Mutating a minibinder against a phage terminase small subunit

The surface covered by the binder was a largely hydrophobic strip, formed by two helical stretches and an adjoining loop and bordered by charged side chains. It belonged to the phage terminase small subunit from Rhizobium leguminosarum, and the sequence used may represent just one domain. All structures and binding outcomes described here came from computational predictions, not from measurements.

Target sequence: MDAHHHHLLTLACEALDQTESCRETIERDGQTFTDRFGQPKERPEVSIMHNSRLAFARLVRELDLDFDGGSDTARPPALRSNRR

Starting binder, 79 residues: SNISKKELMEILKSLMKQVARIMEENPDADIDDVLTRMRKFIKAVLRALETGSEKDMEEALRYASEVSKAIEKLKAKLN

Backbone model:
């Protein structure tokens, strides 16, 4: 296995680790917190979890392109903005 | 079961593509069990590719089976 594929798989695993860590925080503490001014704010883990899931899908696309020049169905939904 | 590193990578690619497609088509689905299994599978594949041992290859295949079953279970719920 070449170093490029190993690196992509490591990043994919890290993205899934981050998704799991954020999910656990949200389950434990809720989606909001009270900031220093007393205002409810969304926890940063909500956005980080979402972005980590998108990063995983993007890394899958990179791996698929490296293996067979392949299918584009692995693209993250937010990046699938072709003319249709 | 005796498989090559190339065959293990093809299995990994196939399952990762299935997971990514489910995530794209079902952004609100509860996919946590599948992702947990996929994370373990990727780690097992990385270990097997690094060591080359048959023991690590077999462990990776067991995780592949678990991911595949979790995907089928999720797909059944989405229908």
């Amino acid at each position: 296995m070449d170093a490029h594929h190993h690196h992509l798989l490591t990043l994919a695993c890290e993205a899934l680790d981050q998704t799991e860590s954020c999910r656990e925080t949200i389950e434990r503490d809720g989606q909001t917190f009270t900031d220093r001014f007393g205002q409810p704010k969304e926890r940063p883990e909500v956005s980080i979890m979402h972005n980590s899931r998108l990063a995983f899908a993007r890394l899958v696309r990179e791996l698929d392109l490296d293996f067979d020049g392949g299918s584009d169905t692995a693209r993250p939904p937010a990046l699938r903005s072709n003319r249709r | 079961s005796n498989i090559s590193k190339k065959e293990l990578m093809e299995i990994l690619k196939s399952l990762m593509k299935q997971v990514a497609r489910i995530m794209e088509e079902n952004p609100d689905a509860d996919i946590d069990d599948v992702l947990t299994r996929m994370r373990k599978f990727i780690k097992a594949v990385l270990r097997a590719l690094e060591t080359g041992s048959e023991k690590d290859m077999e462990e990776a295949l067991r995780y592949a089976s678990e991911v595949s079953k979790a995907i089928e279970k999720l797909k059944a719920k989405l229908n």

Target L9, C13 and L16 lined one side of the strip, with D17, E20 and R23 nearby. F56, V60 and L63 lined the other, between R53 and D64, and F67 lay in the loop beyond. The binder laid its first two helices across this surface. Each variant was made from the working design, meaning the best so far, and compared with it. Mutations always refer to binder residues.

With A20→V + I42→L, the binder was predicted to bind much more tightly. In helix 1, alanine had touched only target V60, whereas valine also reached F56 and A57. In helix 2, leucine kept the isoleucine's contact with target L9 and added A12 and C13. Binder E24 also gained a salt bridge to target R61, and binder E50 a hydrogen bond to target H6. Fuller hydrophobic packing probably explained the gain, though neither mutation could be credited separately. Both entered the working design.

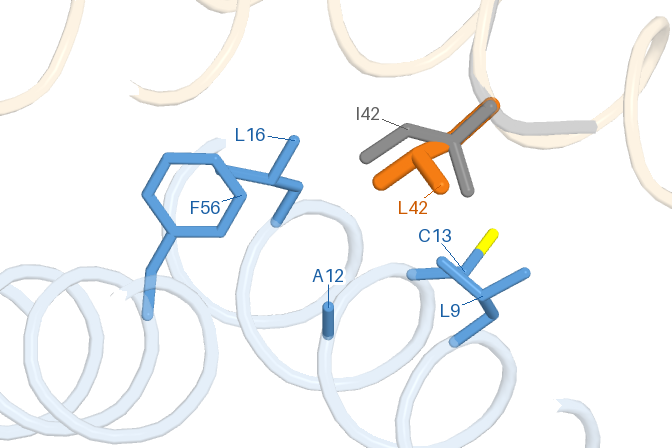
I42→L near target L9, A12, C13, L16 and F56, with the old binder overlaid on the new pose; in the close-ups the old side chain is gray, the new one orange and target residues blue. These views use one predicted model apiece and draw its polar contacts as dashes; the text follows the consensus of the predictions, so the two can differ.

S14→D + K17→S left predicted affinity essentially unchanged. Position 14 made no stable contact as either residue. Binder K17 had lain against target D64 and formed a salt bridge with it, and serine replaced this with a hydrogen bond. The charge pair therefore seemed dispensable, at least with a polar contact in its place. Neither mutation was kept.

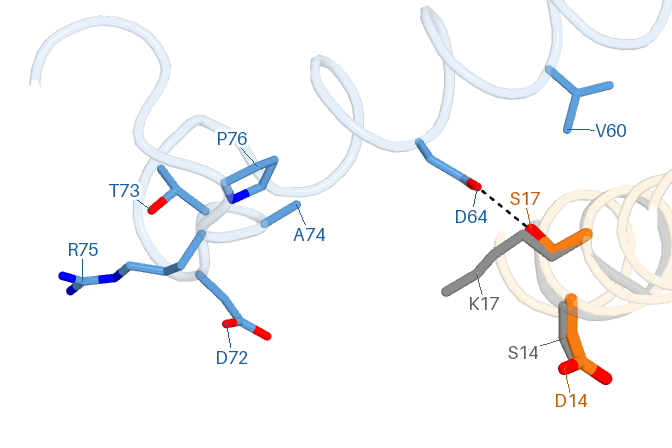
K17→S + S14→D, with target V60, D64 and the stretch from D72 to P76.

V20→E lowered predicted affinity sharply. Valine had sat against target F56, A57 and V60, but the glutamate variant could not be placed reliably on the target, so its contacts were unknown. The likely problem was the cost of stripping water from a carboxylate and pressing it against nonpolar side chains. Valine stayed.

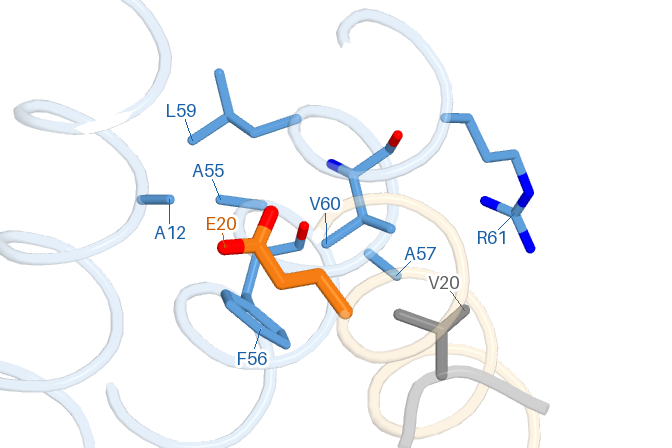
V20→E overlaid on the earlier design's pose, with target residues including F56, A57, V60 and R61.

The L35→S variant was predicted to bind far more weakly. In the working design this helix 2 leucine rested against target R53, whose long side chain offers carbon surface as well as charge. With serine, there was again no trustworthy model of the complex. A small polar residue may have removed needed packing, either at the interface or between the binder's own helices, and the leucine was retained.

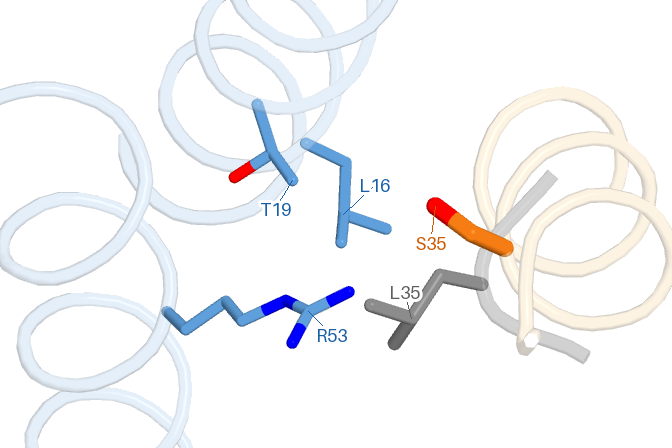
L35→S, with target L16, T19 and R53.

Predicted affinity was lower for R39→E + L61→Y. Binder R39 had lain across target L16 and D17, making a salt bridge with the aspartate. Glutamate still touched both, but brought a negative charge close to target D17 and E20. Position 61, in helix 3, had no lasting target contact before or after. Repulsion at position 39 was the more plausible cause, although this pair did not isolate it. Both mutations were dropped.

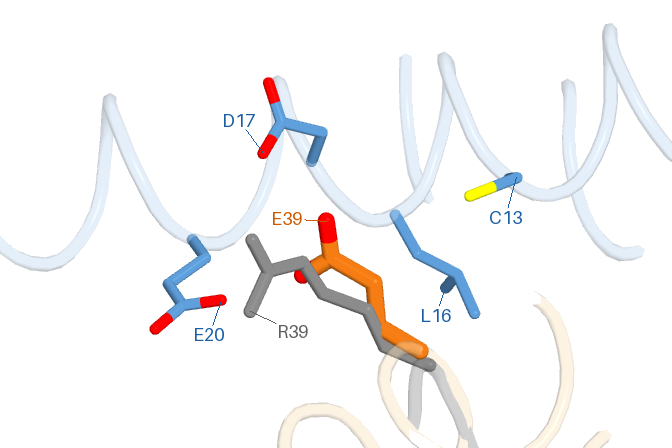
R39→E, with target C13, L16, D17 and E20.

M9→A + D32→N made little difference to predicted binding. Alanine lost the methionine's contacts with target L9 and F67. Asparagine stayed against target R23 but gave up the salt bridge that the aspartate had made with R53. Neither lost interaction appeared essential, perhaps because both lay toward the ends of the interface. The working design stood.

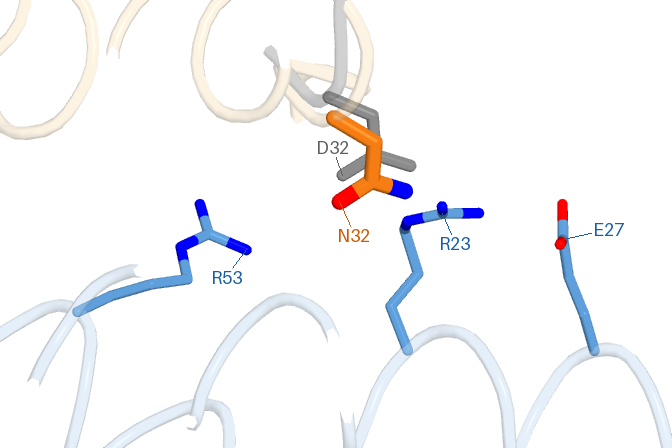
D32→N, with target R23, E27 and R53.

K13→F gave a binder predicted to bind more tightly. Lysine had leaned on target F67, and phenylalanine contacted both F67 and L63. The pose shifted, bringing binder M16 onto target L9 and binder R39 against target E20, while binder L46 and E50 lost touch with target H6. An aromatic ring probably suited this hydrophobic end of the strip better than a flexible, charged chain did, though the shift may also have contributed. F13 joined V20 and L42 in the working design.

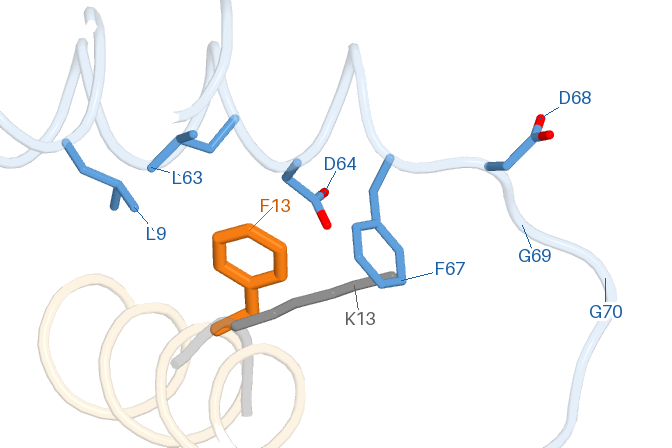
K13→F, with target residues including L9, L63, D64 and F67.

For E7→K + F13→W, predicted affinity fell. Position 7 had no persistent contact with the target in either form, and tryptophan touched the same L63 and F67 as phenylalanine, so the contacts did not explain the loss. The larger ring may have fitted less comfortably, or the charge reversal may have acted indirectly. The pair was not carried forward.

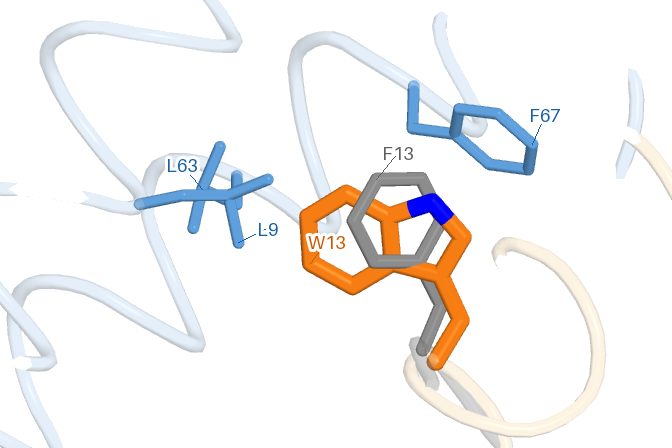
F13→W, with target L9, L63 and F67.

R39→Q + L42→R was predicted to bind about as well as the working design. Glutamine kept the arginine's neighbors, target L16, D17 and E20, with a hydrogen bond to D17 instead of a salt bridge. At position 42, arginine left target L9 and A12, lay along C13 and L16, and formed its own salt bridge to D17. The pose moved, and binder K43 lost its contacts with target C13 and D17. Arginine's long chain apparently let it trade some packing for a charge pair, with no net benefit. Neither mutation was adopted.

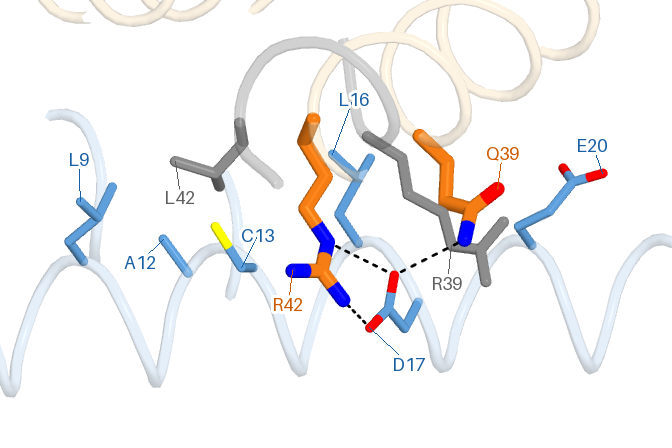
R39→Q + L42→R, with target L9, A12, C13, L16, D17 and E20.

No clear change in predicted affinity followed V19→G + T36→K. Binder V19 had only grazed target F56, and glycine made no stable contact. Lysine gave up the threonine's hydrogen bond to target E20 and put a positive charge near target R23. These changes looked unfavorable, yet were tolerated, suggesting that neither position bore much of the interface. V19 and T36 remained.

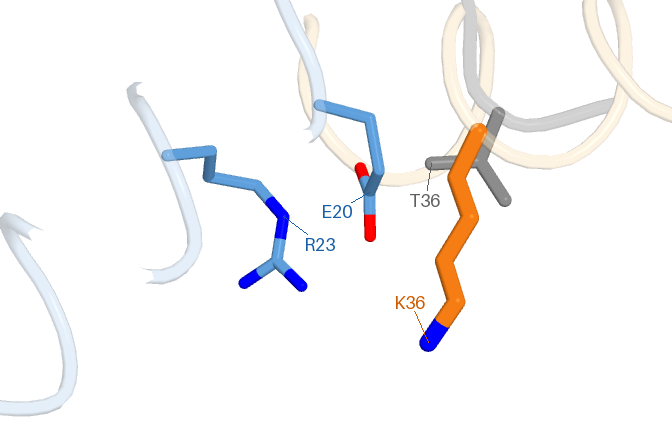
T36→K, with target E20 and R23.

I31→V was likewise neutral for predicted binding. Isoleucine had just brushed target R53, while the smaller valine settled against it more definitely. Elsewhere, binder L35 picked up target F56 and binder L46 lost target C13. These small adjustments seemed to balance, and the mutation was not kept.

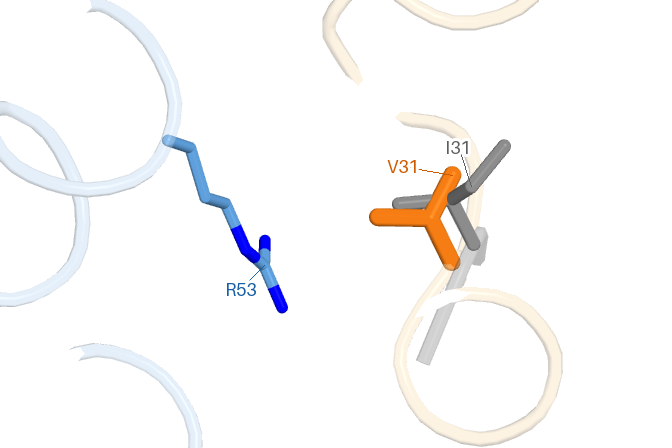
I31→V, with target R53.

With T36→A, predicted affinity stayed about the same. The hydrogen bond to target E20 disappeared, leaving only a glancing contact. Together with the lysine variant, this suggested that the bond was worth little, as is common where water can readily take over as a partner. The working design was unaltered.

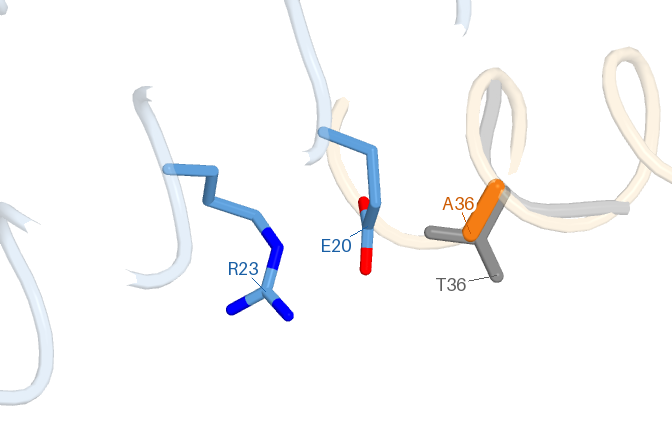
T36→A, with target E20 and R23.

The R39→D variant was predicted to bind more weakly. Aspartate remained against target L16 and D17, but lost the contact with E20 and turned the salt bridge to D17 into a close approach of like charges. This single mutation supported the reading of the earlier glutamate variant, that an acid was unwelcome facing this acidic patch. Arginine was retained.

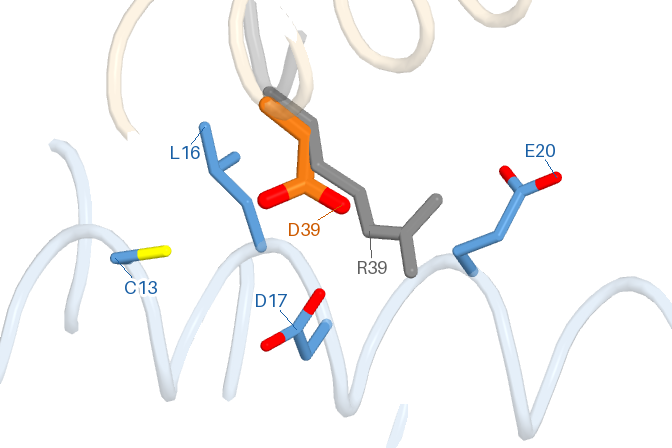
R39→D, with target C13, L16, D17 and E20.

M23→L + L46→P brought a large drop in predicted affinity. Leucine at position 23 contacted target R53 just as methionine had. Binder L46 had covered target L9 and C13, but proline made no stable contact, and binder L42 also lost target L9. Proline lacks the backbone NH needed for helical hydrogen bonding, so distortion of helix 2 and lost packing were the likely causes, although the mutations were not tested apart. Both were discarded.

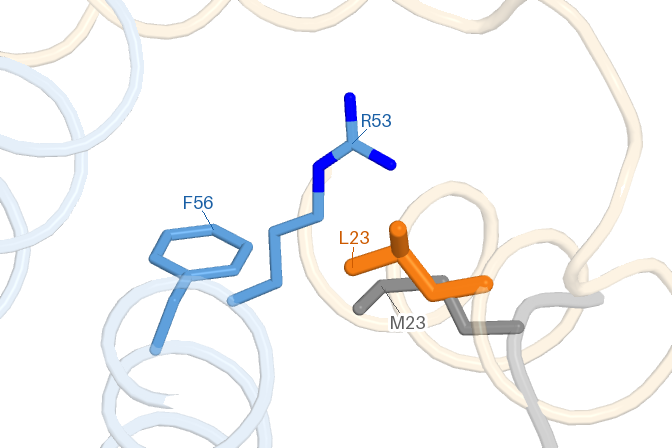
M23→L, with target R53 and F56.

E7→W + L61→V had no appreciable effect on predicted binding. Neither position engaged the target consistently before or after, so even a large new ring apparently had nothing to grip. The only new contact was between binder T36 and target E20, and the pair was set aside.

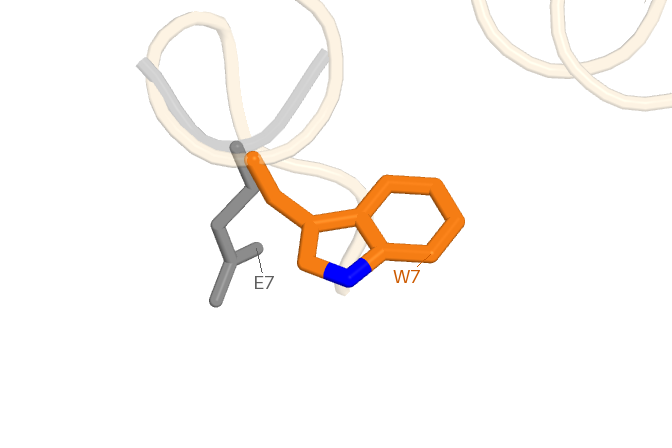
E7→W, with the old binder overlaid on the new pose and no target residue near enough to draw.

R39→Q on its own left predicted affinity much as it was. Glutamine still touched target L16 and hydrogen bonded to D17, while binder T36 moved against target E20 as position 39 left it. Since glutamine was tolerated and both acids were associated with losses, avoiding negative charge here seemed to matter more than supplying a salt bridge. The working design kept R39.

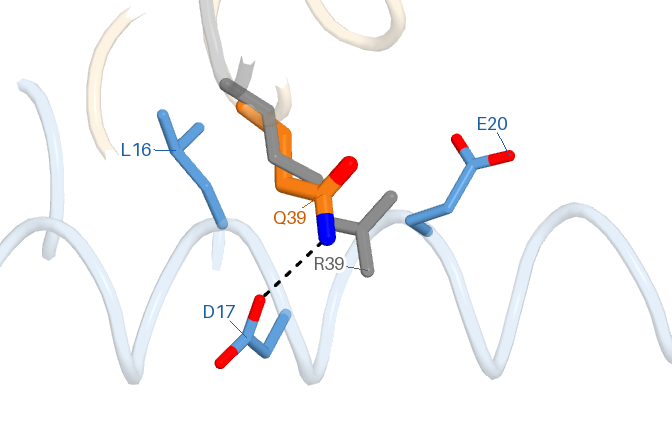
R39→Q, with target L16, D17 and E20.

The M9→L variant was predicted to bind neither more tightly nor more weakly. Methionine had contacted target L9, whereas leucine contacted target M1 instead. As in the alanine variant, the partner of this peripheral residue seemed to matter little, and methionine stayed.

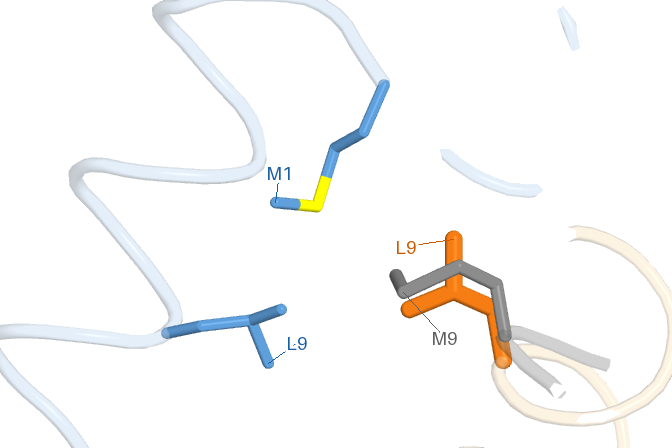
M9→L, with target M1 and L9.

The best design overall carried K13→F + A20→V + I42→L. It was predicted to bind much more tightly than the starting binder, and its interface was modelled with confidence.

Final binder: SNISKKELMEILFSLMKQVVRIMEENPDADIDDVLTRMRKFLKAVLRALETGSEKDMEEALRYASEVSKAIEKLKAKLN

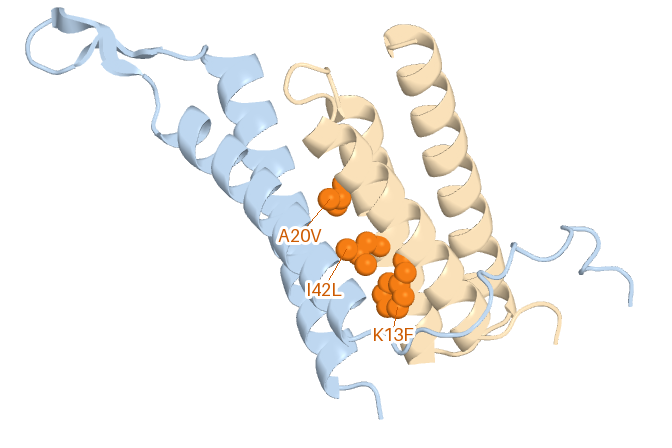
The whole final complex, with the target pale blue, the binder pale orange and side chains that differ from the start as orange spheres.

The predictions favored close hydrophobic coverage of both sides of the target's strip. On binder helix 1, that meant phenylalanine at 13 against target L63 and F67, and a compact nonpolar residue such as valine at 20 against target A57 and V60. On helix 2, it meant leucine at 35 beside target R53, and leucines at 42 and 46 over target L9 and C13, although arginine at 42 was tolerated alongside Q39. Binder M16 and M38 also covered the center of the strip, including target F56, but were never varied.

Around the edges, the models favored arginine or glutamine at binder position 39 facing target D17, while the polar contacts of positions 17, 32 and 36 could be altered at little predicted cost. They argued against acids at 20 or 39 and serine at 35. From paired mutations, and so less certainly, they also argued against proline at 46 and enlarging F13 to tryptophan.